# Pairing with a strand and packing against a helix on 4a-hydroxytetrahydrobiopterin dehydratase

This site on 4a-hydroxytetrahydrobiopterin dehydratase from Pseudomonadota poses two chemical problems at once. An exposed strand offers backbone groups that need precisely placed hydrogen-bond partners, while the surface beside it mixes nonpolar side chains with charged ones. An 82-residue minibinder meets the site with its second strand and second helix.

Target sequence: MDEQTASWREQGKPPMLFKRFAFGSYAQTRAFLDALAALSEETGQHPQNINFGTTYVNITLDAADGATLGEAERAFAARVNALAGSSG

Starting binder sequence: NSSAEVEKAKRALAEILKRKGAELIKKYSGKEMKITMDEETEEVTITVTAKTKESQKNVLKLVSKLLNLLQEFLENVKKAEQ

Backbone model:
Amino acid sequence: MDEQTASWREQGKPPMLFKRFAFGSYAQTRAFLDALAALSEETGQHPQNINFGTTYVNITLDAADGATLGEAERAFAARVNALAGSSG
Amino acid sequence: NSSAEVEKAKRALAEILKRKGAELIKKYSGKEMKITMDEETEEVTITVTAKTKESQKNVLKLVSKLLNLLQEFLENVKKAEQ
Repeated sequence: MDEQTASWREQGKPPMLFKRFAFGSYAQTRAFLDALAALSEETGQHPQNINFGTTYVNITLDAADGATLGEAERAFAARVNALAGSSG
Repeated sequence: NSSAEVEKAKRALAEILKRKGAELIKKYSGKEMKITMDEETEEVTITVTAKTKESQKNVLKLVSKLLNLLQEFLENVKKAEQ
């Protein structure tokens, strides 16, 4: 059980991290996406895929080298979890 | 507004969003980036996918552009539901 990636699913080959975030309103969803964009710019970590609607965001993080998930990806996932708690 | 009129208004608004979204998709989709918009349900779903590592830095920038369209849709849905 890795605290950094709590409830992120490691899936695929090569492996990626995936998590669905759900919100009670569009305002919360938008605030989260705005914060995520800022975090991505700050860290240089960029999701490979974003799928979203008015009350949810699905995020896919791939490995920087296209093969092995490293500490940078896992640390980013942990910070994204914190954003979702702060936005909510 | 009645429930039926609200649903009709939502479908019309989704068509407008689809047309405006298609303009952004045409402008930004290609070798580097895939953007799709699914509006077949009563919900609008948007996917932005980087096709290359180089383009990944732009995924959330494009999401931000698409959020403006979604916000307009929601504001108009709220008006229809009043």

All structures and effects on binding described here are computed, so they are plausible estimates and not measurements. Each design is made from and compared with the baseline, the best sequence up to that point. Target residues are always identified as such, and all others belong to the binder.

## 1. V48->H/K61->H

With V48->H/K61->H, predicted affinity falls sharply. V48 sits in the binder's pairing strand, where its backbone bonds to that of target I50. Histidine bonds instead to the backbones of target P47 and Q48, the binder shifts, and I46 loses its pairing with target F52, which suggests that the strands slip out of register. The helix substitution removes only a glancing contact with target E41, although its effect is not isolated.

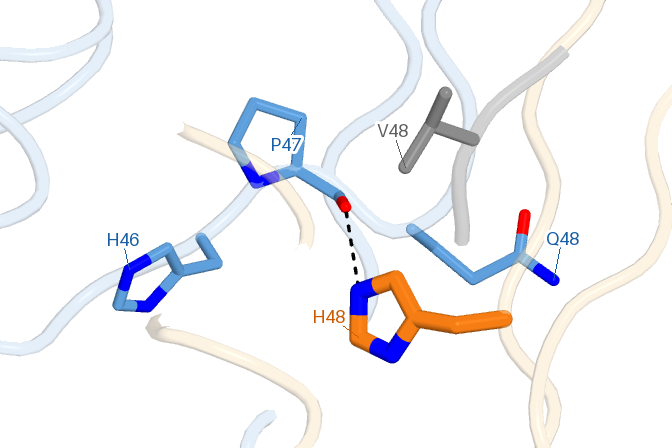
V48->H beside target H46, P47 and Q48, with the old binder overlaid on the new pose, the old side chain gray, the new one orange and target residues blue. These views use one predicted model apiece and draw its polar contacts as dashes; some don't hold up in repeat predictions, and the text doesn't count them.

## 2. K53->L/L74->Q

Predicted affinity falls for K53->L/L74->Q. Near the start of the helix, K53 forms a salt bridge with target D62 and a hydrogen bond to the backbone of target A63, neither of which leucine can make. Farther along, Q74 gains a hydrogen bond to target T54 but gives up leucine's contact with target Y26. The binder moves, and A50 unpairs from target Q48. Either substitution could be responsible.

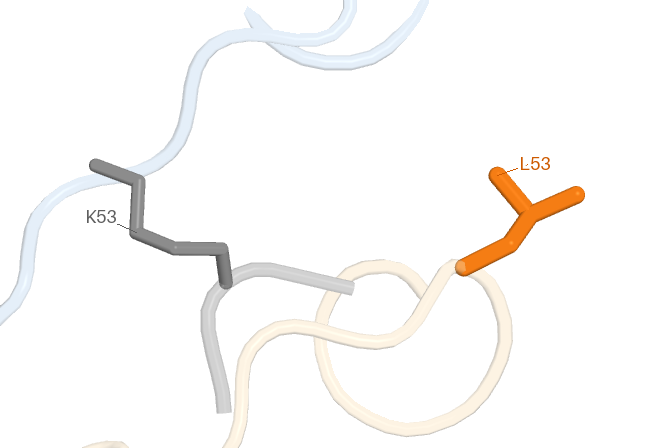
K53->L, with the old binder overlaid on the new pose and no target residue near enough to draw.

## 3. V48->Q/K61->H

The pair V48->Q/K61->H lowers predicted affinity. Like histidine, glutamine at 48 abandons target I50 for the backbones of target P47 and Q48, and the pose shifts. Because design 1 shares K61->H, the milder loss here reflects the residue at 48. A flexible amide may be easier to accommodate than a ring, although neither preserves the original pairing.

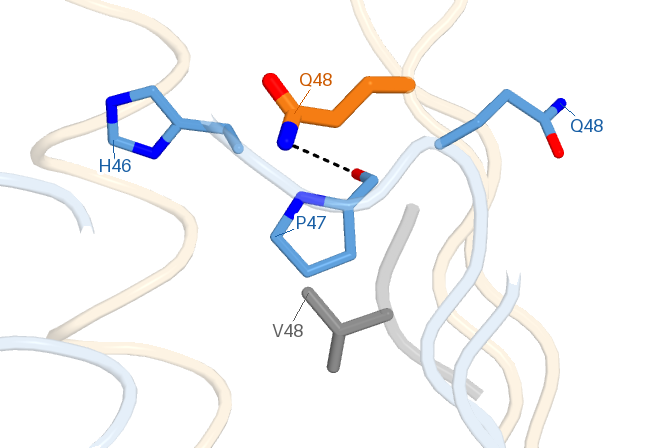
V48->Q near target H46, P47 and Q48, with the old binder superimposed on the new pose.

## 4. Q56->Y

Q56->Y produces a steep fall in predicted affinity. From the helix, glutamine hydrogen-bonds to target D62 and the backbone of target H46 while resting against target Q48. The tyrosine variant cannot be placed reliably, so its contacts are unknown. A rigid aromatic ring plausibly fits this polar recess poorly.

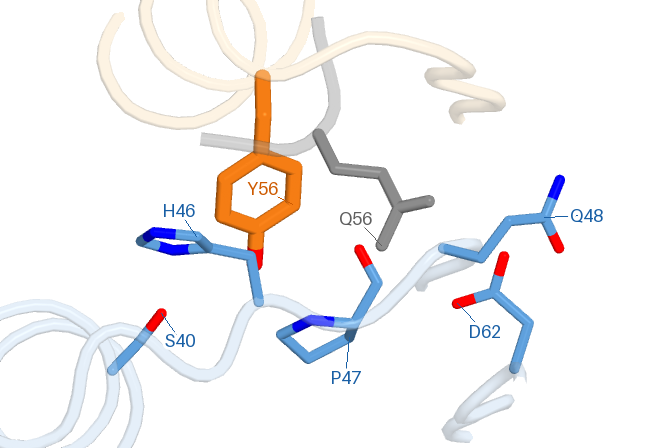
Q56->Y overlaid on the earlier pose, among target S40, H46, P47, Q48 and D62.

## 5. T47->H/V48->R

Under T47->H/V48->R, predicted affinity drops far below the baseline. These strand neighbors originally make a hydrogen bond from T47 to target N51 and a backbone pair between V48 and target I50. No dependable arrangement emerges for the variant. Two larger side chains may obstruct the close approach of the strands, but their separate contributions are unresolved.

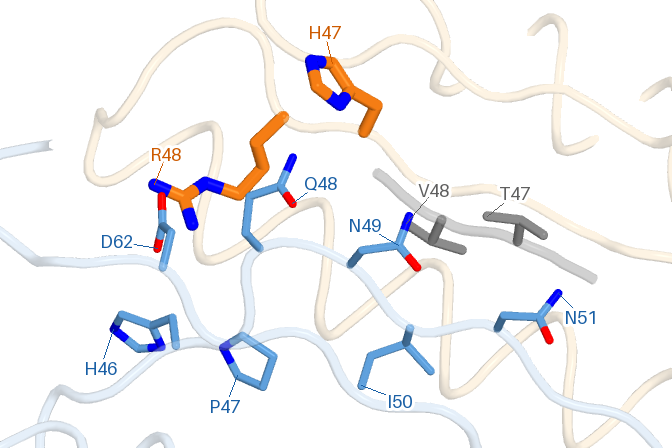
T47->H/V48->R overlaid on the earlier pose, with target H46 through N51 and D62.

## 6. A50->Y

A large fall in predicted affinity follows A50->Y. Alanine closes the paired stretch through backbone hydrogen bonds with target Q48, whereas the variant's position on the target is uncertain. Tyrosine has the same backbone groups, so its bulk is the likely difficulty.

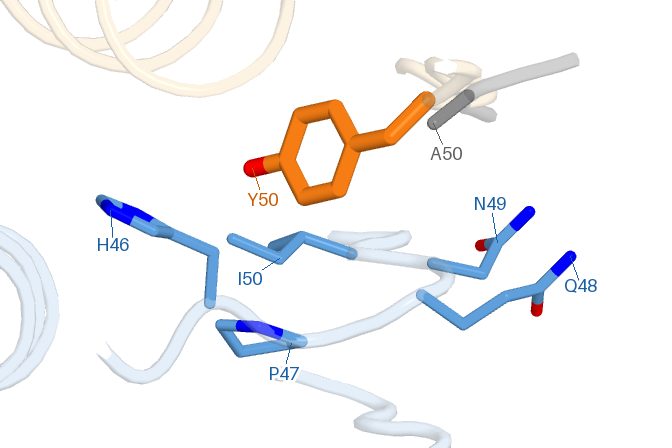
A50->Y with target H46, P47, Q48, N49 and I50.

## 7. T45->Y/V63->E

Predicted affinity declines with T45->Y/V63->E. On the strand, tyrosine replaces threonine's hydrogen bond to target Y56 with a packing contact. On the helix, glutamate keeps valine's neighbors, target L33, I50 and F52, but brings a carboxylate into nonpolar surroundings. Both the cost of removing water from that charge and the lost hydrogen bond may contribute.

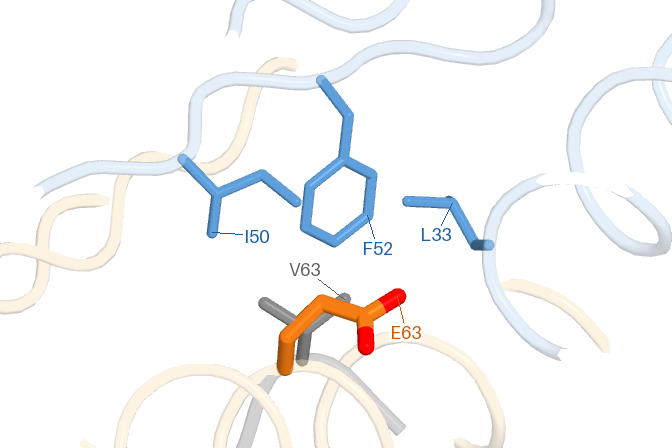
V63->E against target L33, I50 and F52.

## 8. V63->F

The single substitution V63->F sends predicted affinity sharply down. Phenylalanine still touches target L33 and I50, but reaches target A37 in place of target F52. The binder shifts, breaking the strand bonds from I46 to target F52 and from T47 to target N51. Nonpolar character alone seems insufficient here, since the side chain must also fit.

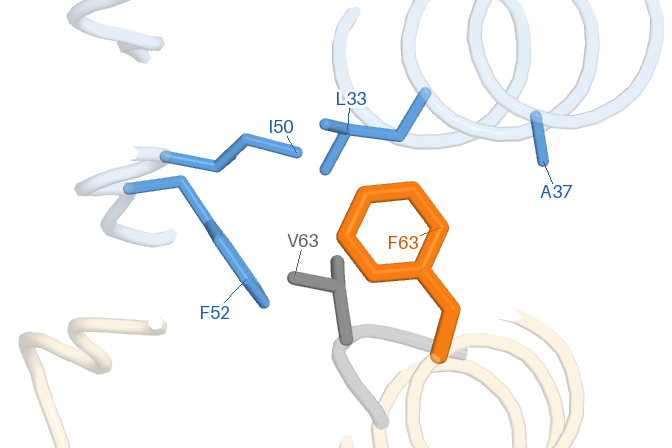
V63->F among target L33, A37, I50 and F52.

## 9. V48->P

For V48->P, the fall in predicted affinity is large. Proline lacks the amide hydrogen that a paired strand donates, and it only grazes target Q48 where valine pairs with target I50. The flanking backbone pairs at I46 and A50 also disappear, as does the bond from T49 to target N49. One interruption apparently undoes the whole stretch.

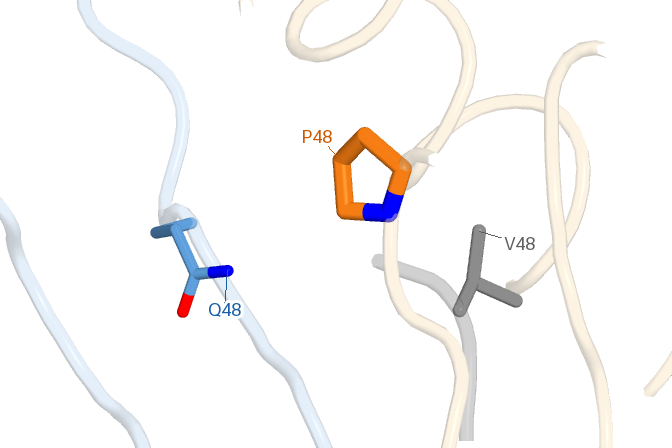
V48->P beside target Q48, with the old binder overlaid on the new pose.

## 10. S55->A

With S55->A, predicted affinity rises, and this design becomes the baseline. Neither serine nor alanine at this helix position makes a lasting target contact, so the interface does not explain the gain. Alanine's stronger preference for helices may steady the segment that carries Q56.

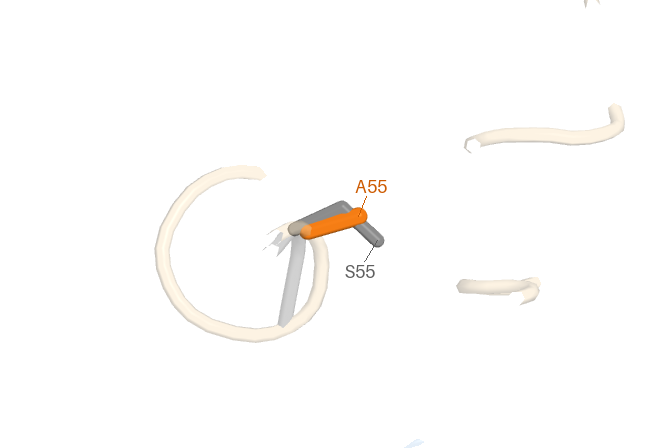
S55->A, with no target residue close enough to show.

## 11. V63->W

Predicted affinity falls steeply with V63->W. Tryptophan retains all of valine's packing partners, adds target A37 and hydrogen-bonds to the backbone of target L33. Elsewhere, however, K53 loses its bonds to target D62 and A63, and Q56 its bond to target H46. As with phenylalanine, a large ring appears to be accommodated at the expense of more distant interactions.

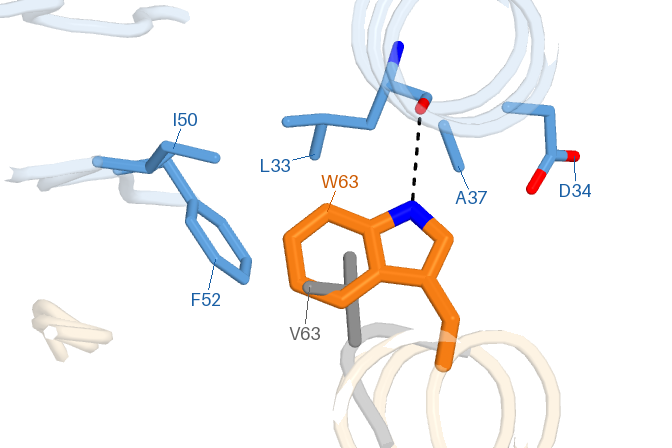
V63->W among target L33, D34, A37, I50 and F52, with the old binder superimposed on the new pose.

## 12. E54->K/Q56->K

The pair E54->K/Q56->K raises predicted affinity, and both substitutions join S55->A in the baseline. K56 gives up glutamine's hydrogen bond to target H46 but lies along target H46 and Q48 and forms a salt bridge with target D62, which K53 relinquishes. L70 also gains contact with target F52. A slender, flexible cation plausibly suits this recess better than tyrosine does. Position 54 has no stable target contact before or after, yet its charge reversal may share the credit.

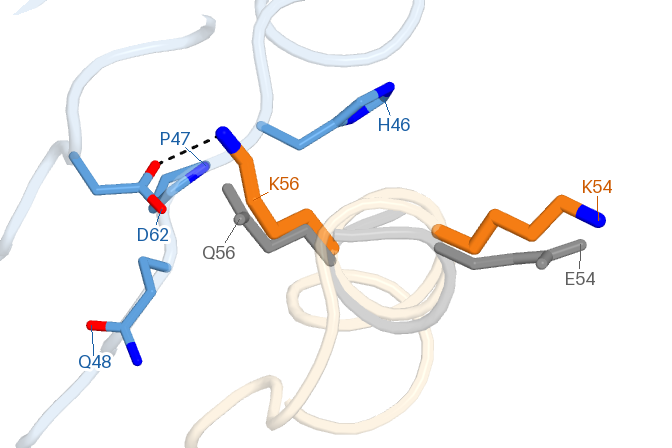
E54->K/Q56->K with target H46, P47, Q48 and D62.

## 13. L67->R

L67->R leaves predicted affinity about level, and the baseline keeps leucine. Arginine preserves this helix position's packing against target R30, L33 and F52, though not against target Y26, and adds a salt bridge with target D34. It also brings its charge close to the positive target R30, whose hydrogen bond passes from binder N68 to Q71. These gains and costs may roughly cancel.

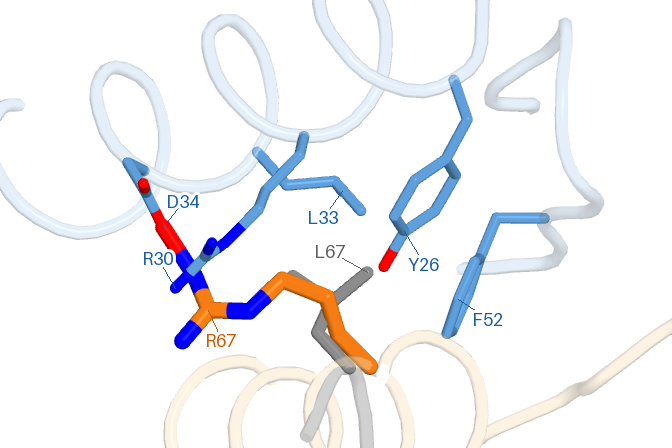
L67->R among target Y26, R30, L33, D34 and F52.

## 14. V59->T/S64->I

Predicted affinity is essentially unchanged by V59->T/S64->I, and neither substitution is retained. Threonine exchanges valine's contact with target I50 for a hydrogen bond to the backbone of target P47. Farther along the helix, isoleucine settles against target A37, which serine only brushes. The two changes could offset each other, or each could matter little.

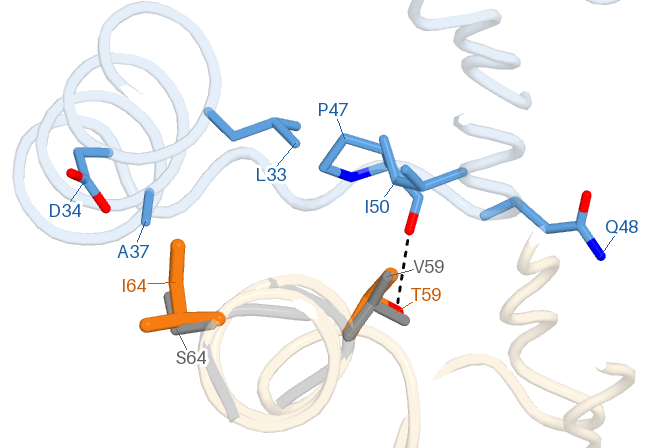
V59->T/S64->I facing target L33, D34, A37, P47, Q48 and I50.

## 15. Q71->E

After Q71->E, predicted affinity holds roughly steady, and the baseline stands. Glutamate keeps glutamine's packing against target Y26, adding a hydrogen bond to it and a salt bridge with target R30. Its helix neighbor L70, however, loses contact with target Y26. That loss, together with competition from water, may absorb the benefit of the new polar bonds.

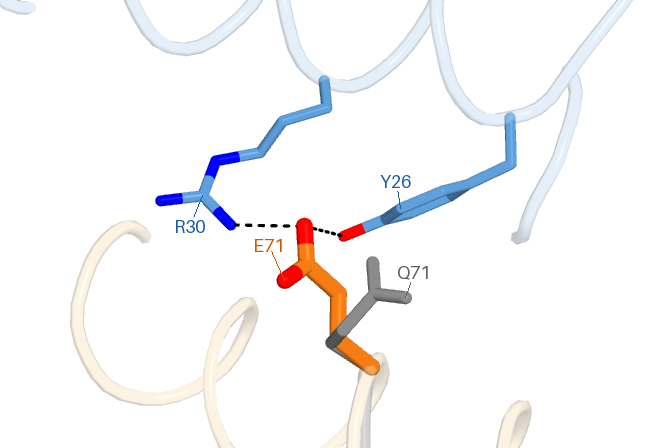
Q71->E beside target Y26 and R30.

## 16. K31->L

K31->L brings a rise in predicted affinity and enters the baseline. This position lies in the binder's first strand, where neither residue touches the target consistently, so contacts offer no explanation. Leucine may help stabilize the binder's own sheet.

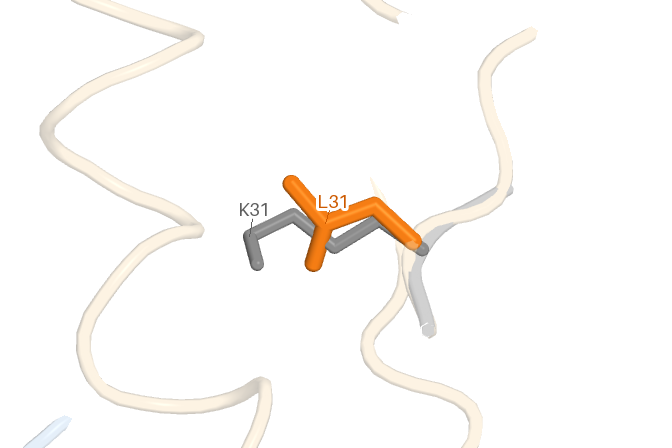
K31->L, with no target residue within drawing distance.

## What the predictions favor at this site

Design 16 is the best overall. It carries K31->L/E54->K/S55->A/Q56->K, its interface is confidently modelled, and its predicted affinity is far above that of the start.

Final binder sequence: NSSAEVEKAKRALAEILKRKGAELIKKYSGLEMKITMDEETEEVTITVTAKTKKAKKNVLKLVSKLLNLLQEFLENVKKAEQ

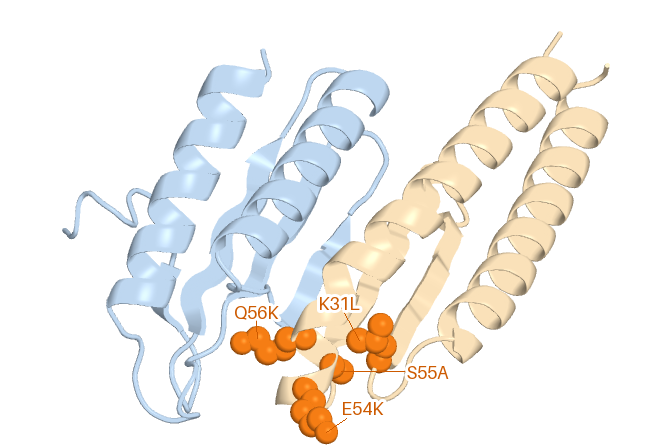
The whole final complex, with the target pale blue, the binder pale orange and side chains that differ from the start as orange spheres.

The predictions favor an unbroken binder strand in which I46, V48 and A50 pair with target F52, I50 and Q48, respectively. The alternating T45, T47 and T49 supply hydrogen bonds to target Y56, N51 and N49. Compact residues suit this stretch: proline at 48 and tyrosine at 50 are strongly disfavored, and every design with a larger polar residue at 48 also loses predicted affinity, although each carries a second substitution.

On the helix, V59, L60, V63 and L67 cover the nonpolar patch around target L33, I50 and F52, while L70, Q71 and L74 meet target Y26. Position 63 appears to need a small nonpolar side chain, with aromatic rings and probably charge best avoided. Positions 59, 64, 67 and 71 tolerate the substitutions tried, but added salt bridges to target R30 or D34 bring no clear predicted gain.

Near target D62, the favored residue at binder position 56 is flexible and polar, with lysine doing best in the company of K54 and tyrosine faring poorly. The predictions also favor A55 and L31, which make no steady contact with the target and may instead support the fold that holds the strand and helix in place.